A methionine on one helix of Campylobacter thiosulfate sulfurtransferase anchors the site considered here, with several side chains of a starting nanobody gathered around it.

The target sequence: MNIPNNHIVDIRRPSEWMEFGVLEGSKLITFENLNGKINPMFLPLIEQNFKKDDEIVLMCHTALRSKAAMKFLQEKGYSNVKDIKGGAYYFEKMGAKFMPYSGE

The starting nanobody: DVQLVESGGGLVQPGGSLRLSCAASGFTISTYLTGWFRQAPGKEREFIGAIYPRGGSTFYAVSVKGRFTISRDNSKNTLYLQMNSLRPEDTAVYYCAATEGYYGHTAVDEVYWGQGTLVTVSS

The predicted pose of the binder on its target:
């Protein structure tokens, strides 16, 4: 699968970005916090970066979070949303380079 | 402790203007993605607009683009919403929100809300 990095939305929390690194060029937009509450900026940030028919590939550590975010976006009219089995691990196996995240 | 406190709501006639304030404490507002939402009676909460950390570029919902302007005064740790050309359908409780943390579009583990301020647009 040949996915441009700017089509990838990393929906993990900032603490996960700091621990595991981030895929350079991906969009860093947390879907939900530690308490399971949806980030109220999630949809606005998606809307700022993507049209309804644009490819959006969700990247997360857990299938539960990525499936929830996919369903959320599909309900909002996004027609080309995908999640990748294996999340970040899949991209590592395909040779993607993860960079340290500093919050700066 | 993190707090957001909105003020400036009130009664205004159609075509009028209001400026809302959102005073932040317990964090530095310029390092967060912050913005405004509103909720009219019987409706779901609606995104209004937001301002990015650092550089401070803004983006808005289509329903308010061109009429509402978001700004931030870092010296007062305060977010503003300037509302112009107000219409009766702008009647709602207005909330400010901040995503805790920093980087890119969002970098937080926590989300904070203010208590809300009522804006009524009526003759």
């Amino acid at each position: 699968m040949n996915i441009p990095n700017n089509h990838i939305v990393d929906i993990r929390r900032p603490s996960e970005w700091m621990e595991f690194g981030v895929l350079e060029g991906s969009k860093l937009i947390t879907f939900e916090n530690l308490n399971g509450k949806i980030n109220p900026m999630f949809l606005p940030l998606i809307e700022q970066n993507f049209k309804k028919d644009d490819e959006i590939v969700l990247m997360c550590h857990t299938a539960l979070r990525s499936k929830a975010a996919m369903k959320f976006l599909q309900e909002k009219g996004y027609s080309n949303v995908k999640d990748i089995k294996g999340g970040a691990y899949y991209f590592e196996k395909m040779g993607a380079k993860f960079m340290p995240y500093s919050g700066e | 402790d993190v707090q957001l406190v909105e003020s400036g709501g009130g009664l205004v006639q159609p075509g009028g203007s209001l400026r809302l304030s959102c005073a932040a404490s317990g964090f530095t507002i310029s390092t967060y993605l912050t913005g405004w939402f509103r909720q009219a009676p019987g409706k779901e909460r609606e995104f209004i607009g937001a301002i990015y950390p650092r550089g401070g570029s803004t983006f808005y919902a289509v329903s308010v683009k061109g009429r509402f302007t978001i700004s931030r005064d870092n010296s007062k740790n305060t977010l503003y919403l300037q509302m112009n050309s107000l219409r009766p359908e702008d009647t709602a409780v207005y909330y400010c929100a901040a995503t805790e943390g920093y980087y890119g579009h969002t970098a937080v583990d926590e989300v904070y809300w203010g208590q809300g301020t009522l804006v009524t647009v009526s003759s």

Every structure and binding effect here is computed, not measured. Numbering runs sequentially along each chain, without an antibody scheme. Substitutions are always in the binder, and each design is built from and compared with the reference, the best design so far.

Judge Y102P, at a CDR3 tyrosine whose backbone hydrogen-bonds to target Y101: does predicted binding drop? No, it holds about steady, and the reference stays. The binder shifts and proline meets target M18, perhaps offsetting the lost bond.

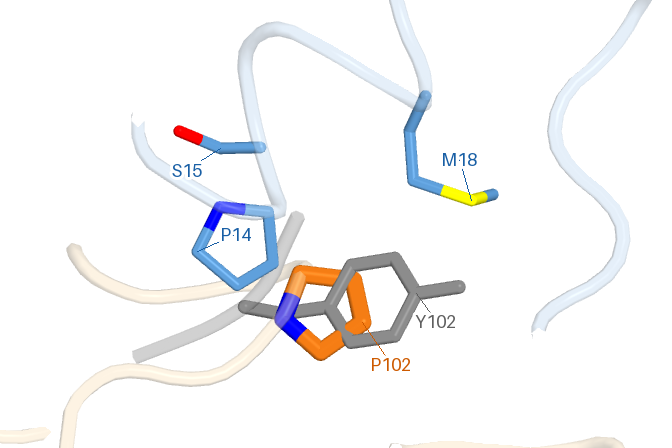
Y102P is overlaid on the new pose, old side chain gray and new orange, with target P14, S15 and M18 in blue. These views use one predicted model apiece and draw its polar contacts as dashes; a bond that most other predictions lack is treated as absent in the text.

Binder L33 in CDR1 rests on target M41, while A107 in CDR3 grazes target P14 and W17. Does L33V with A107P make the binder stick better? No, predicted binding worsens, and no reliable placement emerges. Shorter reach or a stiffened loop could be responsible.

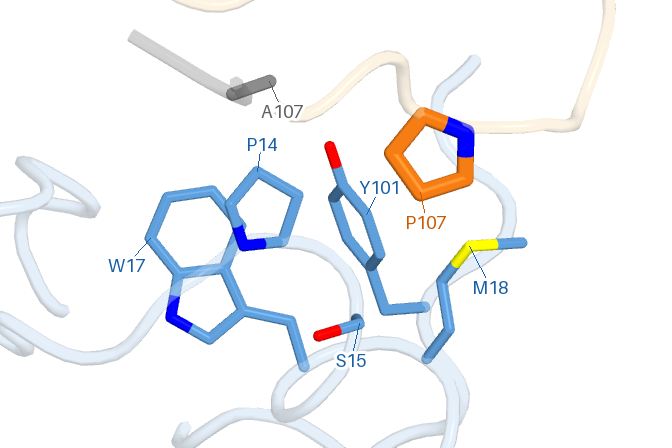
A107P is laid onto the earlier pose near target P14, W17 and M18.

Does G55S, at a CDR2 position without steady target contact, make a better binder? Yes, it is predicted to, and it becomes the reference. Serine finds no steady partner either, but the binder shifts and its D109 gains a salt bridge to target R13 and a hydrogen bond to the target's S15 backbone. The benefit seems indirect.

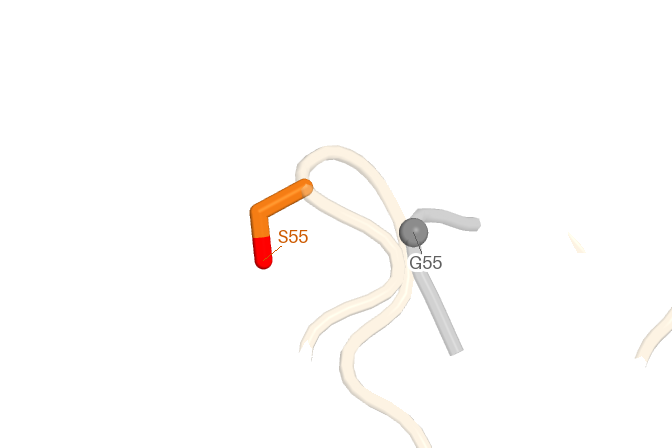
G55S appears with no target residue close enough to draw.

Consider T34Y, where the CDR1 threonine brushes target M41: does predicted binding drop? Yes, steeply, and the pose becomes uncertain. A rigid aromatic ring may not fit here.

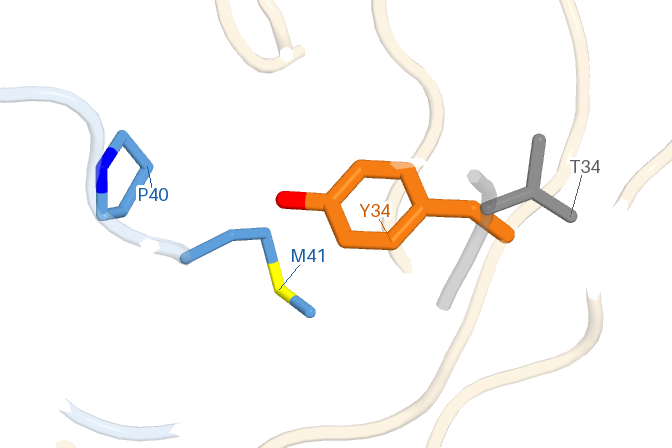
T34Y is shown with target P40 and M41.

Binder R54 in CDR2 forms a salt bridge with target E104, and binder Y102 now lies against target M18. Do R54G and Y102A improve the grip? No, predicted binding worsens, with no dependable pose. Losing either the charge pair or the ring's packing could explain it.

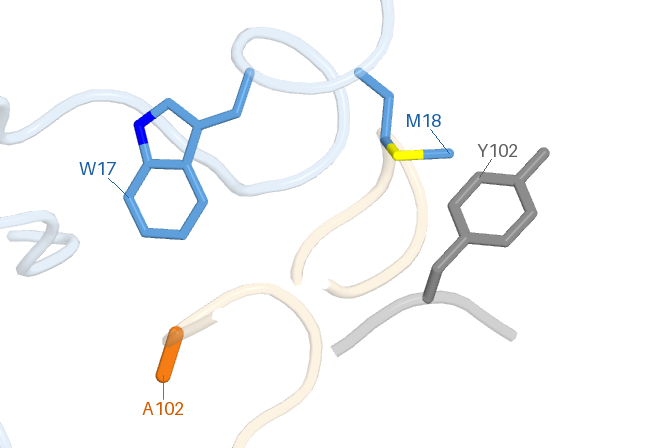
Y102A is laid onto the earlier pose beside target W17 and M18.

Binder F59 in CDR2 covers target P44, L45 and Q48, while E100 in CDR3 skims target P14, T30, N39 and nearby residues. Does F59L with E100Y make a better binder? No, the prediction is much the same, so neither is kept. Tyrosine settles against target P14, T30 and N39, but leucine loses target P44; gains and losses may cancel.

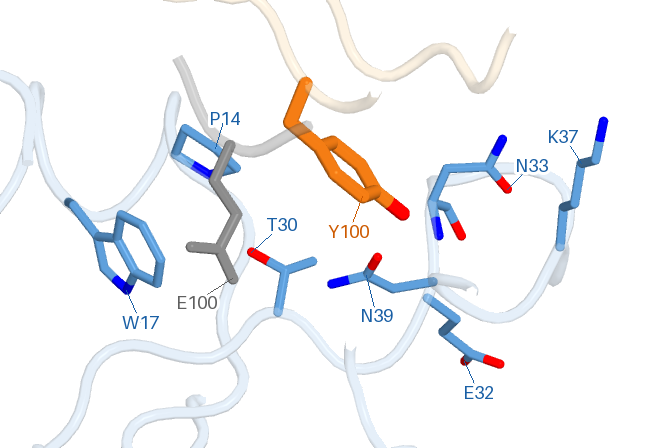
E100Y is shown with target residues including P14, T30 and N39.

In CDR3, G104 has no steady contact and V108 just reaches target P14. Judge G104N with V108E: does predicted binding drop? Yes, sharply, leaving the placement unresolved. The loop may miss glycine's flexibility, or resist a charge beside the nonpolar proline.

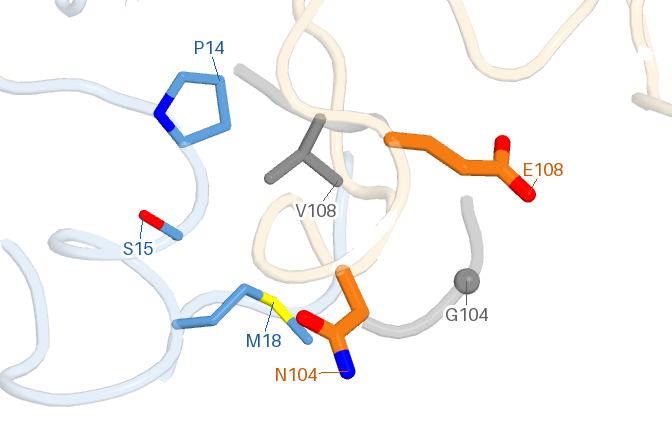
V108E and G104N are laid onto the earlier pose near target P14, S15 and M18.

In your view, does G101V, at a CDR3 glycine grazing target P14, make the binder stick better? No, predicted binding is far worse, and no trustworthy pose remains. That faint contact does not explain the loss.

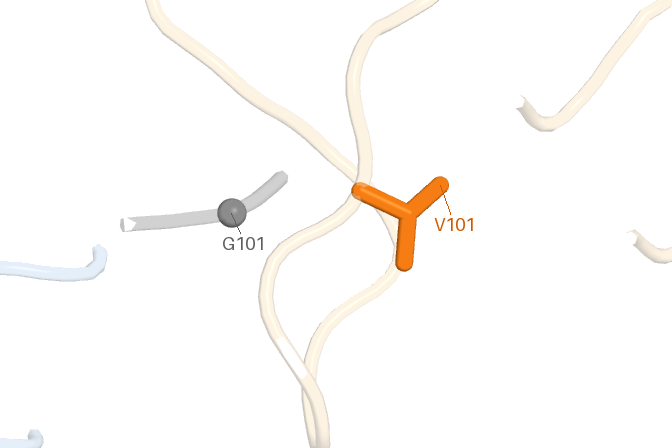
G101V is shown with no target residue within drawing range.

Binder L33 touches target M41 and L45, and binder Y102 touches target M18. Does L33Y with Y102F make a better binder? No, a far worse one is predicted, with an uncertain pose. A ring at 33 may crowd the helix, though the lost hydroxyl at 102 could also matter.

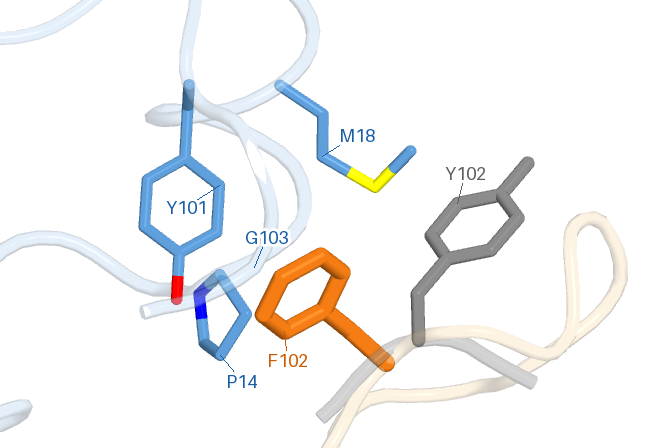
Y102F is shown with target P14, M18, Y101 and G103.

Judge L33G with Y102H, replacing the same contacts: does predicted binding drop? Yes, heavily, and the binder has no clear placement. Glycine removes a nonpolar partner for target M41, a plausible cost that cannot be separated from histidine's.

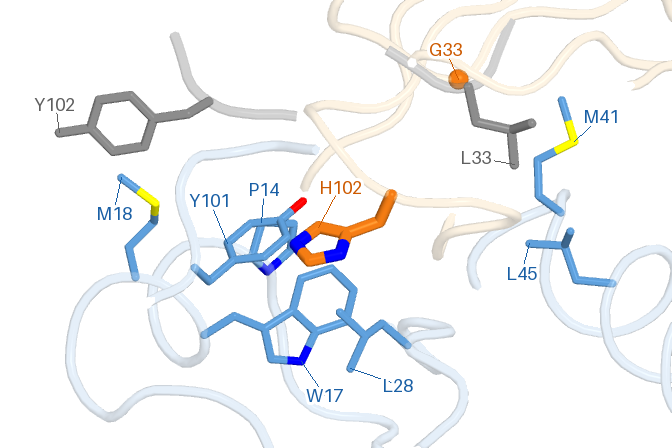
Y102H and L33G are laid onto the earlier pose near target M18, M41 and L45.

Binder E100 and V108 both brush target P14, and E100 also skims target T30 and N39. Do E100P and V108L tighten the hold? Yes, predicted binding improves, and both enter the reference. Proline nestles against all three target residues, leucine remains peripheral, and binder E110 gains a hydrogen bond to target N33. Proline may brace the loop, although its share is not isolated.

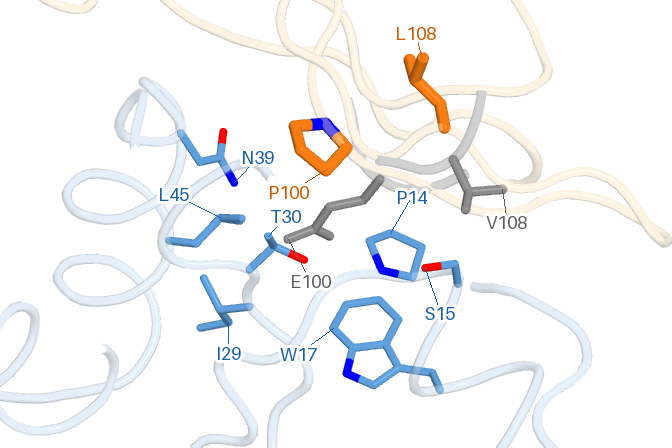
E100P and V108L are shown with target residues including P14, T30 and N39.

Binder G35 in CDR1 grazes target M41, while binder D109 pairs with target R13 and hydrogen-bonds to target S15. With G35M and D109K, does predicted binding drop? Yes, greatly, with no settled pose. Lysine probably repels the arginine, and methionine may add crowding.

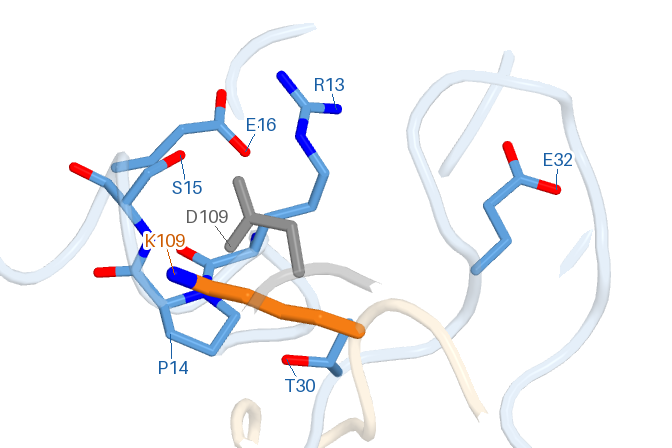
D109K is laid onto the earlier pose near target R13, P14 and S15.

Binder S55 lacks a steady partner, while binder E110 hydrogen-bonds to target N33. Do S55T and E110Y help the binder stick? No, predicted binding is much worse and the placement doubtful. The hydrogen bond may be lost, or threonine's branching may disturb CDR2.

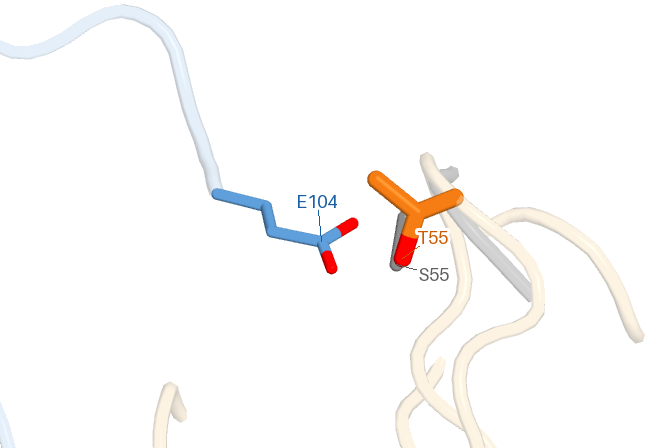
S55T is laid onto the earlier pose beside target E104.

Binder T34 lightly touches target M41, as binder G101 does target P14. Does T34M with G101V make a better binder? Yes, it is predicted to, and both join the reference. Neither gains contact itself, but binder Y102 adds target P14 and W17 and a hydrogen bond to the target's Y101 backbone. Since G101V alone hurt earlier, its effect probably depends on M34 or on the intervening E100P and V108L.

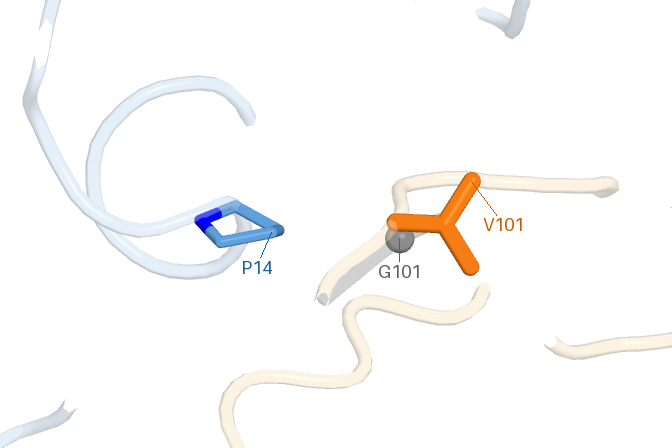
G101V is shown beside target P14.

Binder Y52 in CDR2 leans on target L45, and binder D109 holds target R13 and S15. Judge Y52F with D109R: does predicted binding drop? Yes, severely, and no reliable pose is found. Facing arginines would likely repel, though the missing hydroxyl may contribute.

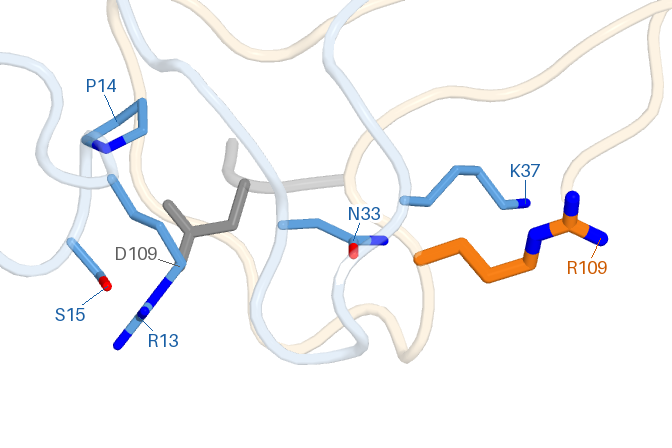
D109R is laid onto the earlier pose near target R13, S15 and K37.

Would you expect Y103P, at a CDR3 residue now without steady contact, to improve the grip? No, predicted binding is far worse. Proline reaches target P14, S15 and M18, but binder P100 loses target P14, T30 and N39. The loop seems to rearrange at the expense of more useful packing.

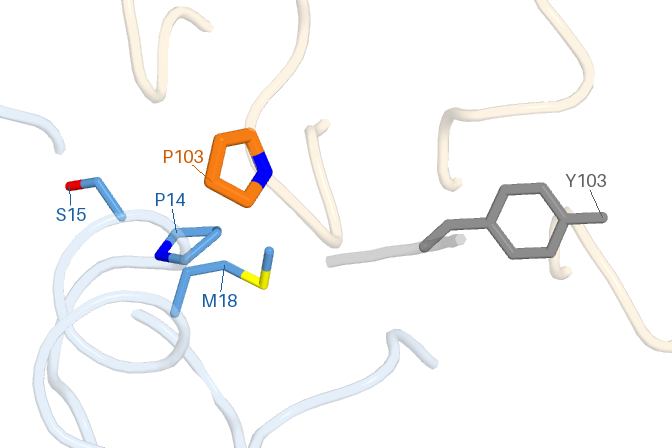
Y103P is overlaid on the new pose with target P14, S15 and M18.

Binder Y102 spans target P14, W17, M18 and Y101, while binder G104 brushes target S102. Does Y102D with G104T make a better binder? No, a worse one is predicted. Aspartate retains only target Y101, and threonine adds little. A small charged group probably covers this largely nonpolar patch poorly.

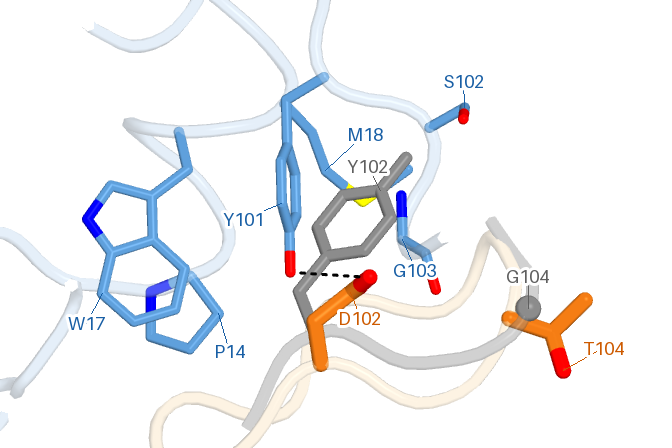
Y102D and G104T are shown with target P14, W17, M18, Y101, S102 and G103.

Consider Y52W with D109A, changing the partners of target L45 and of target R13 and S15: does predicted binding drop? Yes, by a wide margin, leaving the pose in doubt. Alanine cannot form the salt bridge, and tryptophan may be too bulky.

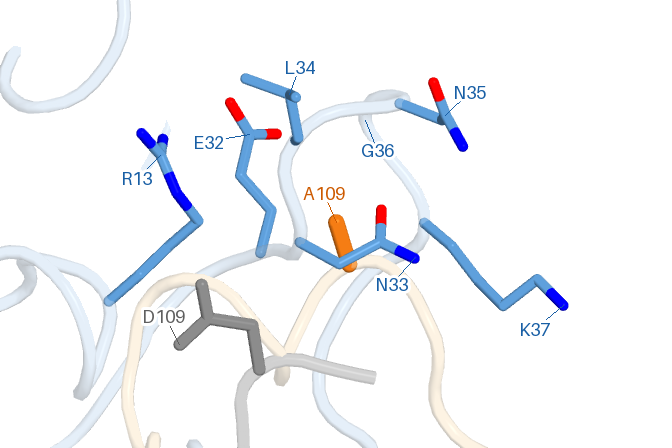
D109A is laid onto the earlier pose near target R13, E32 and N33.

Does Y52N alone, replacing the ring against target L45, make the binder stick better? No, predicted binding is far worse, with no convincing placement. Small, polar asparagine probably cannot replace that hydrophobic contact.

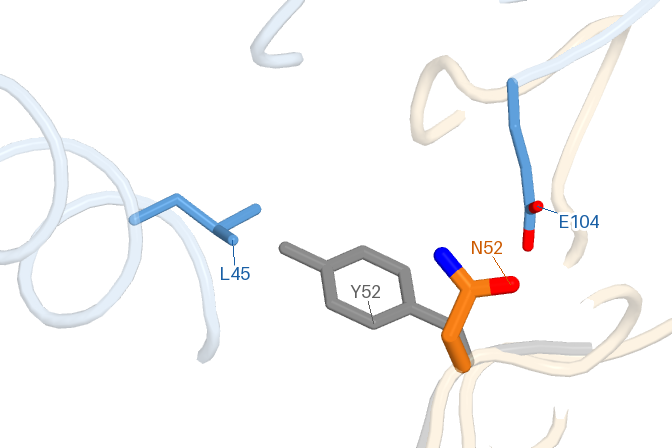
Y52N is laid onto the earlier pose with target L45 and E104.

The best design carries T34M, G55S, E100P, G101V and V108L. It is predicted to bind far better than the start, with a confidently modelled interface.

Its sequence: DVQLVESGGGLVQPGGSLRLSCAASGFTISTYLMGWFRQAPGKEREFIGAIYPRSGSTFYAVSVKGRFTISRDNSKNTLYLQMNSLRPEDTAVYYCAATPVYYGHTALDEVYWGQGTLVTVSS

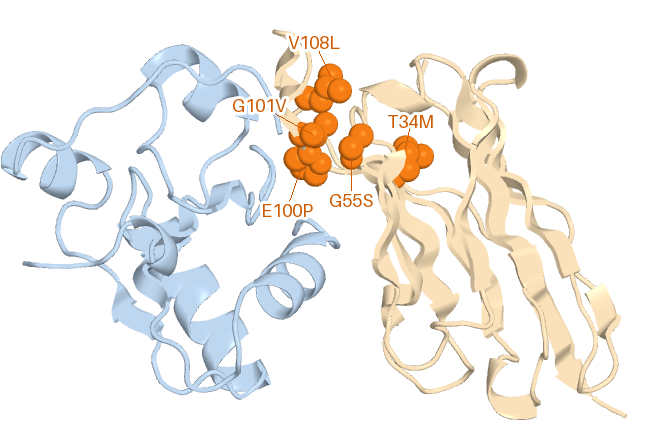
The final complex shows the target in pale blue, the binder in pale orange and the substituted side chains as orange spheres.

The predictions favor a largely nonpolar cradle for target P40, M41, P44 and L45, built from binder L33, F37, F47, A50, Y52, F59, T99, V111 and W113. In CDR3 they favor proline at 100 against target P14, T30 and N39, and tyrosine at 102 across target P14, W17, M18 and Y101. Polar contacts complete the interface: binder D109 with target R13 and S15, binder E110 with target N33, and the binder's backbone at 54 and 55 with target E104.

They argue against asparagine at binder position 52, tyrosine at 34 and proline at 103. Replacing binder L33, G104 or the acidic D109 also looks costly, though that evidence comes only from paired substitutions. Positions with little direct contact deserve attention too, since they may position neighboring residues, and their effects can depend on the surrounding sequence.